Target, the roadblock dynein light chain of Plasmodium falciparum: MWVIGILVVNSEGLIIKSTFDQQQSDLHASLLTQLSKKARDVIRELDPQNDINFLRLRSKKHEIMIAPDKDYTLIVVQDPYADKEKS

Starting antibody Fv: VH: QVQLQQSAAELARPGASVKMSCKASGYDDLFLAIHWIKQRPGQGLEWIGYIIVSFGISEYNQKFRDKTTLTADKSSSTAYMQLSSLTSEDSAVYYCARLDYKLNYWDYWGQGTLVTVSA VL: QAVVTQESALTTSPGETVTLTCRSSTGAVTERTYANWVQEKPDHLFTGLIGGTFNRAPGVPARFSGSLIGDKAALTITGAQTEDEAIYFCALGYDNLAVFGGGTKLTVL

Structure prediction before any mutation:
């Protein structure tokens, strides 16, 4: 729930809003919009009357929520392990 | 200036449902995360969950998962919370608050909606 | 679910330094716990003071600071003022949830 960063990208790939520095913004926007597009294609191939609602990726360090909308894609990076002490 | 205006107090009977609203105004951002917080009389705060209004994406405290439903209307910048199967334990003031994603604190708070459940 | 514990009440005097603490039942509070401090004044007036354990919200007086002390989150008021009399809640992040402590009533005499 606590946000590490957010990124908003329009339908043309232009970064509208970012809390990351320029290098990280470009990297996140490029990679995550490509992943989102592929995920949408997968869902539509499996069922043409369906569409992706959002994509949630949990890695060792982060959770990334990717929510495409008609005009924008929201990307939120969170720390899902904030309540867990791991040593 | 951001403002969160909550709907009027509710008086309900046990077993009923109520739906309250939180309308955000005075902001210009696609990211609007509205958190809901319960305060019973003489008691502390309980975090219920949040909703990202523009995308309708929500997360719940599991304690409230079967009690609450969070929804939103993007066009009016309004978040809603429905309480179901009301009991006396649901009598409380319910606040909405916006999360500032840069510093992760609740920067604007609604005035609260009082819910009273009585036989 | 985690239990978050705060002192129930503290008394201080104007000009004194007072520290409120916030403990987790599940382990040490760390930078990743993202402690949050909220002030409640009469008539349910809520103000966010500290986010991300350390970061003072804009417009909050510099006398308020957030820190980690040992295994707890802490809110320190350096040079308390009479208007600081309030209830202070901390919130800690757990399993994608926030959990509030019971609140500390601070009296400034």
């Amino acid at each position: 729930m606590w946000v590490i960063g957010i990124l908003v990208v329009n339908s043309e790939g232009l970064i509208i809003k970012s809390t990351f520095d320029q290098q990280q913004s470009d990297l996140h926007a490029s990679l995550l919009t490509q992943l989102s597009k592929k995920a949408r294609d997968v869902i539509r191939e499996l069922d043409p009357q369906n569409d992706i609602n959002f994509l949630r990726l949990r890695s060792k360090k982060h959770e990334i929520m990717i929510a495409p909308d008609k005009d924008y894609t929201l990307i939120v990076v969170q720390d899902p392990y904030a309540d867990k002490e791991k040593s | 200036q951001v403002q969160l205006q909550q709907s009027a107090a509710e008086l309900a009977r046990p077993g009923a449902s109520v739906k309250m609203s939180c309308k955000a105004s005075g902001y210009d951002d696609l990211f609007l995360a509205i958190h809901w917080i319960k305060q019973r009389p003489g008691q502390g705060l309980e975090w219920i969950g949040y909703i990202i209004v523009s995308f309708g994406i929500s997360e719940y405290n599991q304690k409230f998962r079967d009690k609450t439903t969070l929804t939103a209307d993007k066009s009016s910048s309004t978040a809603y919370m429905q309480l179901s199967s009301l009991t006396s334990e649901d009598s409380a003031v319910y606040y909405c608050a916006r999360l500032d994603y840069k510093l992760n604190y609740w920067d604007y708070w609604g005035q609260g909606t009082l819910v009273t459940v009585s036989a | 679910q985690a239990v978050v514990t705060q002192e129930s009440a503290l008394t201080t005097s104007p000009g004194e330094t007072v520290t409120l603490t916030c403990r987790s039942s599940t382990g040490a509070v760390t930078e990743r716990t993202y402690a949050n401090w909220v002030q409640e004044k009469p008539d349910h007036l809520f103000t966010g003071l500290i986010g991300g354990t350390f970061n003072r919200a804009p417009g909050v007086p510099a006398r308020f600071s957030g820190s980690l002390i040992g295994d707890k989150a802490a809110l320190t008021i350096t040079g308390a003022q009479t208007e600081d009399e309030a209830i202070y809640f901390c919130a800690l992040g757990y399993d994608n949830l926030a959990v509030f402590g019971g609140g500390t009533k601070l009296t400034v005499l």

The site combines the target's N-terminal M1 and W2, a largely hydrophobic strand surface including V3, I6, M65 and L74, and an acid-rich tail from D79 to E85. Binder residues are marked VH or VL, unmarked residues are the target's, and numbering runs sequentially along each chain. All structures and binding effects here are model predictions, not experimental findings.

The binder bearing VH N104W + VL T26H is predicted to engage the target far less tightly than the starting design, our first incumbent. VH N104, in CDR-H3, lies against W2 and V3 and hydrogen-bonds to the V3 backbone, while VL T26 only grazes D83. Tryptophan may be too bulky here, but the candidate has no reliable pose to confirm that.

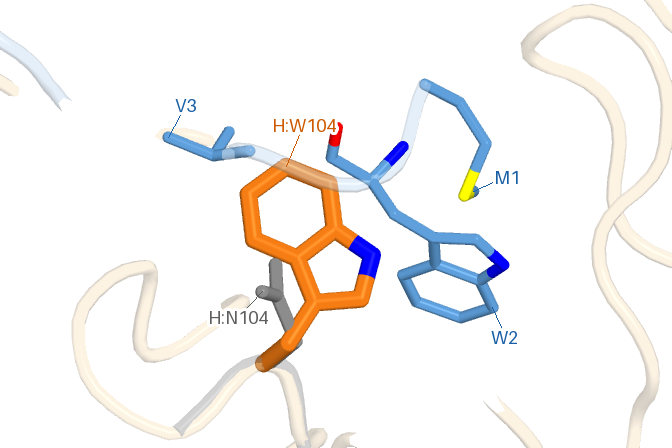
VH N104W near M1, W2 and V3, overlaid on the earlier pose, with the old side chain gray, the new orange and target residues blue. Each close-up shows one of several predicted models, with close polar atoms joined by dashes; the text goes by what most predictions agree on, which may be fewer bonds.

With VH F55V + VH Y101N, the predicted grip is about the same, so the incumbent stays. At VH 55, valine keeps A67 but loses D69 and L74. VH Y101 covers V3, I6, K17 and T19 and hydrogen-bonds to K17, whereas asparagine reaches only I6. The contacts do not explain why these losses cost so little.

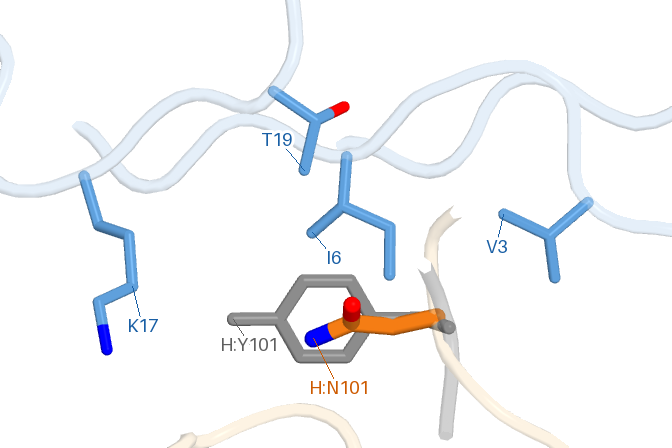
VH Y101N with V3, I6, K17 and T19.

If VH Y101K + VL Y34R is introduced, binding is expected to weaken sharply. No dependable pose emerges. Both mutations replace a packing ring with a positive charge, plausibly unwelcome beside K17 for VH 101 and against W2 for VL 34.

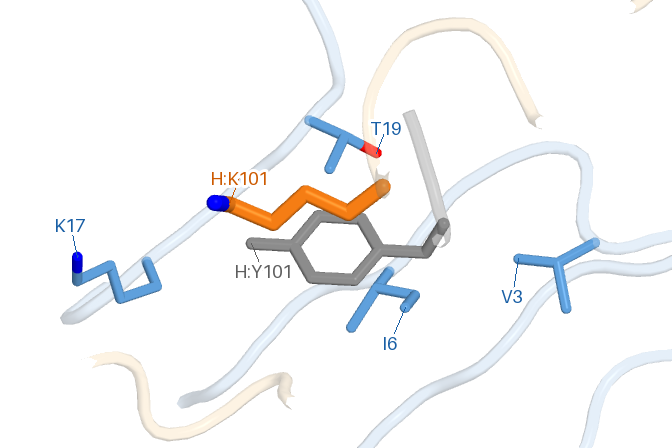
VH Y101K with V3, I6, K17 and T19.

The candidate bearing VL Y94R + VL D95Y is predicted to bind far less tightly than the incumbent. In CDR-L3, VL Y94 rests on D83, and VL D95 sits near that same acid. Removing a like-charge pairing might seem helpful, but the new pose is too uncertain to explain the loss.

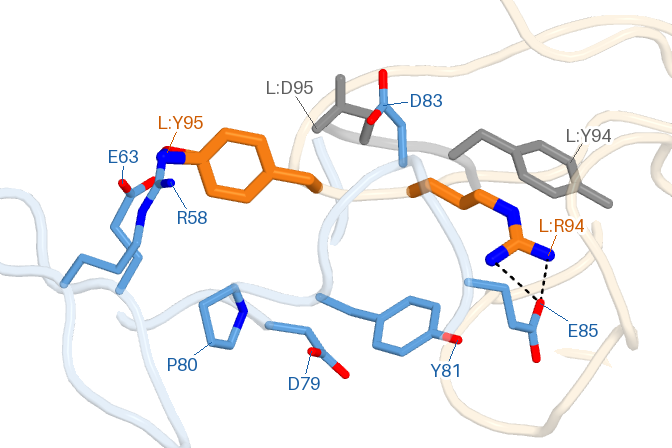
VL Y94R + VL D95Y amid R58, E63 and tail residues including D83.

With VH I57L + VH S58T, the modelled grip improves, and this becomes the incumbent. In CDR-H2, leucine keeps F54 and M65 and adds A67, while VH 58, previously without a steady contact, gains a backbone hydrogen bond to R56. Farther off, VL D95 gains a salt bridge with R58. Either mutation could be seating the loop better.

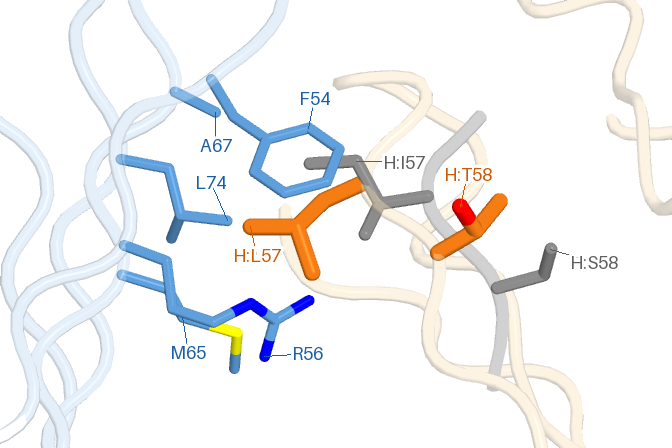
VH I57L + VH S58T with F54, R56, M65, A67 and L74.

If VH F31V is introduced, binding is expected to improve, and the mutation is carried forward. This CDR-H1 residue keeps I6 but gives up L74. Elsewhere, VH E59 gains a hydrogen bond to Q78 and VL N96 loses one to M1. The smaller hydrophobic side chain may let the surfaces settle together more comfortably.

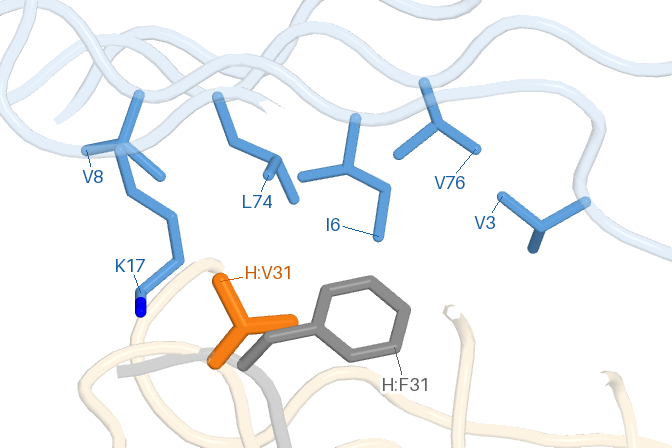
VH F31V among V3, I6, V8, K17, L74 and V76.

The binder bearing VH L57H is predicted to hold the target far less tightly. Histidine still touches F54 and M65, but the bond from VH E59 to Q78 disappears, as does VL packing on Y81. A polar ring probably suits this greasy patch poorly, even though it reaches the same neighbours.

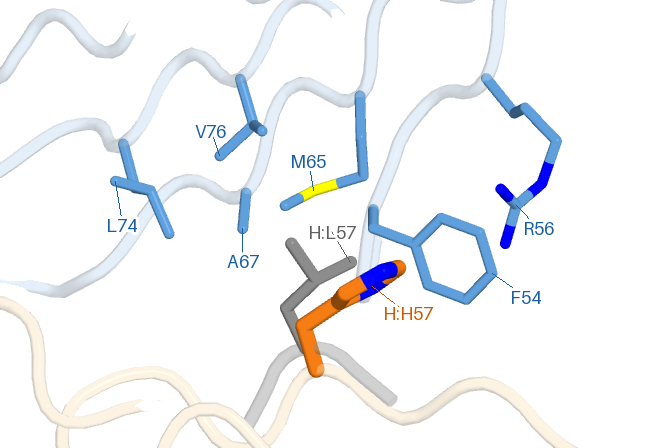
VH L57H near F54, R56, M65, A67, L74 and V76.

With VL Y34F + VL N96I, the computed grip is worse. Phenylalanine keeps W2 and adds a backbone hydrogen bond to it, but loses D79, suggesting a role for the tyrosine hydroxyl. Isoleucine merely brushes M1 and the polar R56, E63 and Q78, offering little in return.

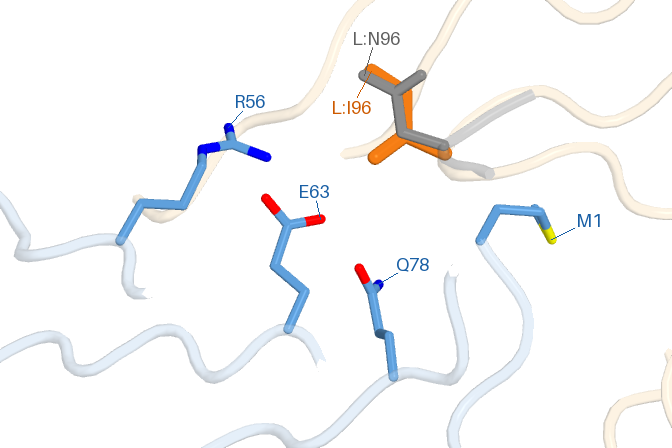
VL N96I with M1, R56, E63 and Q78.

If VL R32V is introduced, binding is expected to weaken. Valine preserves this CDR-L1 position's packing on Y81 but cannot form arginine's salt bridge with D79. Since the mutation comes alone, it is good evidence that the charge helps.

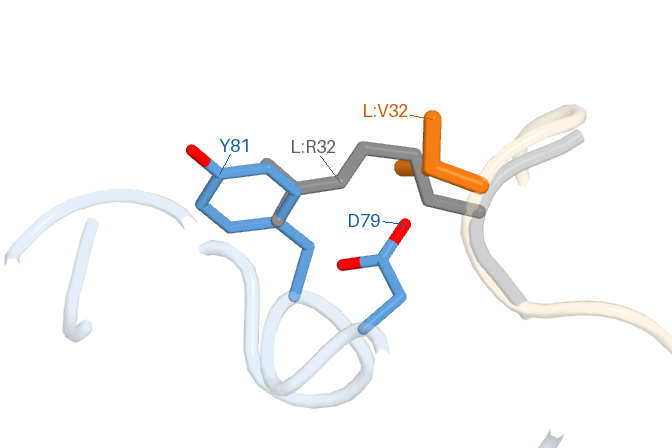
VL R32V with D79 and Y81.

The candidate bearing VH N104F + VL Y94E is predicted to engage far less tightly, and it yields no trustworthy pose. Phenylalanine cannot reproduce a side-chain hydrogen bond to the V3 backbone. Glutamate replaces a ring now resting on Y81 with negative charge near the acidic tail. Either could be responsible.

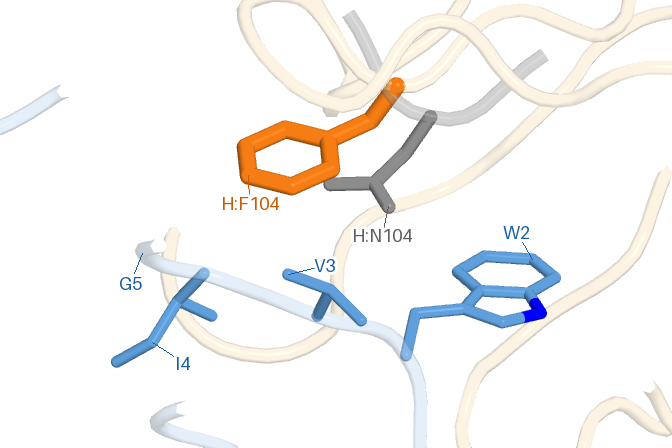
VH N104F with W2, V3, I4 and G5.

With VH F55W + VH G56N, the modelled grip is about the same, and neither is kept. Tryptophan retains Y72 and L74, trades D69 for V8 and A67, and hydrogen-bonds to the Y72 backbone. VH L30 loses Y72, however, perhaps offsetting the gain. Asparagine finds no steady partner where glycine skimmed F54.

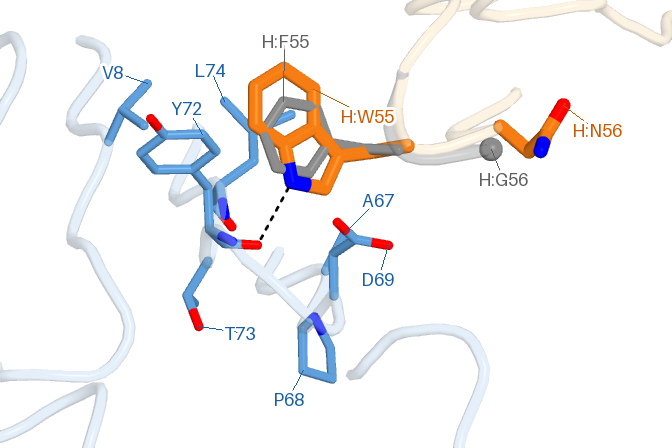
VH F55W + VH G56N near V8, A67, D69, Y72 and L74.

If VH Y101K + VL N55K is introduced, binding is expected to fall steeply. Lysine at VH 101 keeps V3 and I6 but loses T19, and VL 55 has no lasting contact before or after. Suspicion therefore falls on positive charge near K17, especially as the earlier candidate with neutral asparagine held level.

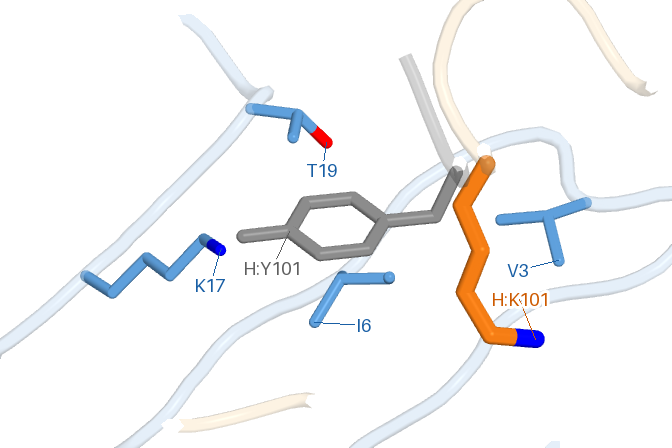
VH Y101K beside V3, I6, K17 and T19.

The binder bearing VL Y34P + VL D95N is predicted to engage far less tightly. Proline abandons W2 and D79, and asparagine exchanges the R58 salt bridge and a backbone bond with Y81 for contacts with E63 and Q78. The pose shifts and VH contacts with M1, I6 and Q78 go, suggesting that these VL residues help position both chains.

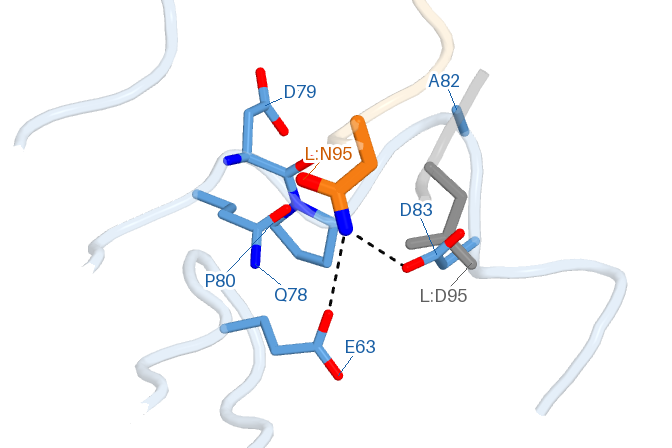
VL D95N near E63, Q78, D79 and D83, with the old binder overlaid on the new pose.

With VH D29K + VL D95Q, the predicted grip is much worse. Two salt bridges vanish, VH D29 with K17 and VL D95 with R58. VH D28 takes over at K17 and glutamine keeps the backbone bond with Y81, but these apparently cannot compensate.

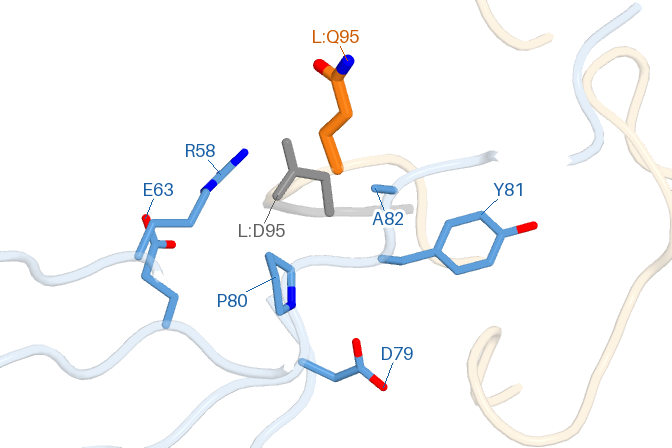
VL D95Q near R58, E63, P80 and Y81.

If VL L92A + VL G93R is introduced, binding is expected to weaken greatly. Alanine loses a faint touch on W2. Arginine, replacing a glycine that scarcely meets the target, packs on W2 and salt-bridges D79. Yet VL Y34 loses D79 and VH N104 loses V3, so the added bulk may disturb better contacts.

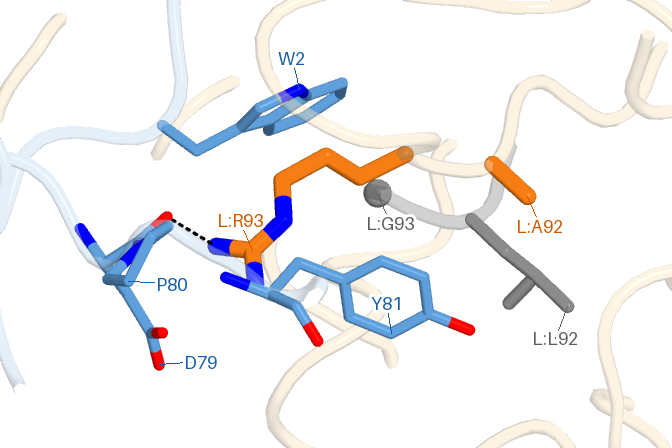
VL L92A + VL G93R with W2, D79, P80 and Y81.

The candidate bearing VL Y94M + VL N96M is predicted to bind less tightly. Methionine at VL 94 only skims Y81, where tyrosine packed. At VL 96, a faint contact becomes packing on E63, Q78 and P80, with backbone bonds to M1 and P80. Losing the ring may outweigh these additions.

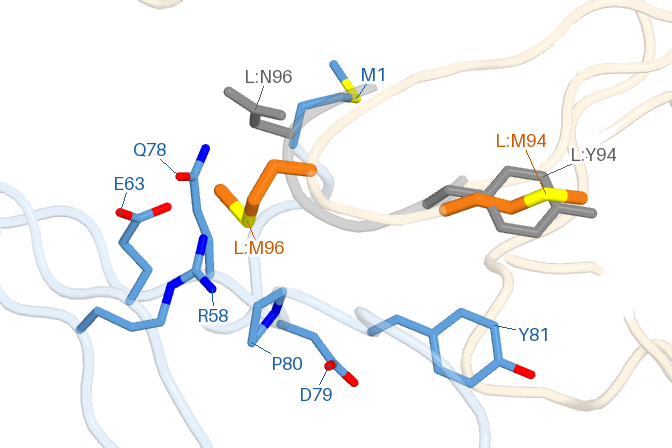
VL Y94M + VL N96M near M1, E63, Q78, P80 and Y81.

With VH T58S + VL G93N, the computed grip is worse. Reverting to serine forfeits the backbone bond to R56, while asparagine gains W2 and a hydrogen bond to the D79 backbone. The cause could be the lost bond or a need for glycine at VL 93.

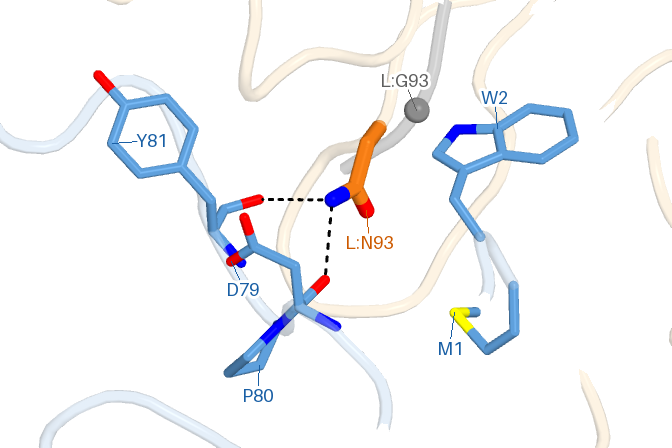
VL G93N with M1, W2, D79, P80 and Y81.

If VH L99F + VL T33S is introduced, binding is expected to improve greatly, making this the incumbent. In CDR-H3, phenylalanine covers both M1 and W2, where leucine packed only on W2. Serine trades packing on Y81 for a hydrogen bond to D83. VH Y50, VH E59 and VH W106 also gain M1, although VH W106 and VL N36 release W2. Closer enclosure of the N-terminus is a plausible reason, but the mutations share the credit.

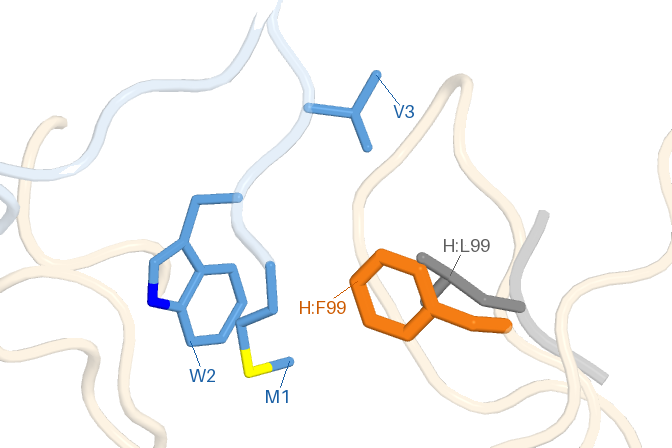
VH L99F with M1, W2 and V3.

The best design overall carries VH F31V + VH I57L + VH S58T + VH L99F + VL T33S. It has a confidently modelled interface and is predicted to bind far better than the start.

Its sequence: VH: QVQLQQSAAELARPGASVKMSCKASGYDDLVLAIHWIKQRPGQGLEWIGYIIVSFGLTEYNQKFRDKTTLTADKSSSTAYMQLSSLTSEDSAVYYCARFDYKLNYWDYWGQGTLVTVSA VL: QAVVTQESALTTSPGETVTLTCRSSTGAVTERSYANWVQEKPDHLFTGLIGGTFNRAPGVPARFSGSLIGDKAALTITGAQTEDEAIYFCALGYDNLAVFGGGTKLTVL

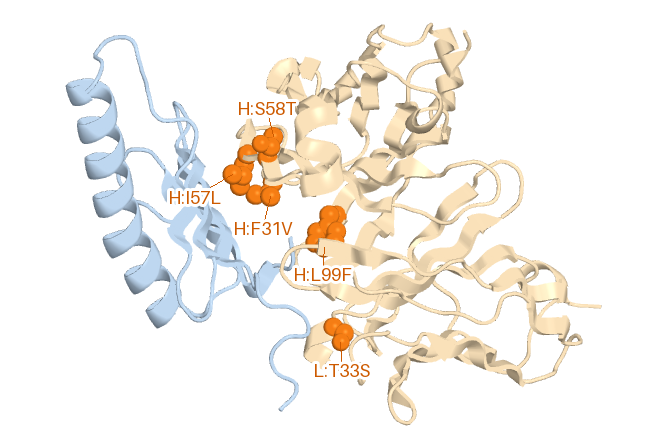
The final complex, with the target pale blue, the binder pale orange and side chains that differ from the start as orange spheres.

The predictions favor an aromatic enclosure for M1 and W2, built from VH W47, VH Y50, VH F99, VH W106 and VL Y34, with the small, polar VH N104 bonding to the V3 backbone. On the strands, they favor modest hydrophobic side chains: valine at VH 31 against I6, and leucine at VH 57 against F54 and M65, with threonine beside it. VH 55 appears tolerant of different sizes. Around the edge, they favor complementary polar groups: VL R32 facing D79, VL S33 facing D83, VH D29 facing K17, and VL D95, which ends up paired with K84.

The clearest things to avoid are histidine at VH 57 and losing the arginine at VL 32. Evidence from paired mutations also argues, less firmly, against aromatics at VH 104, lysine at VH 101 or VH 29, and replacing VL Y34, VL G93, VL Y94 or VL D95. Extra contacts alone do not reliably improve predicted binding to this target.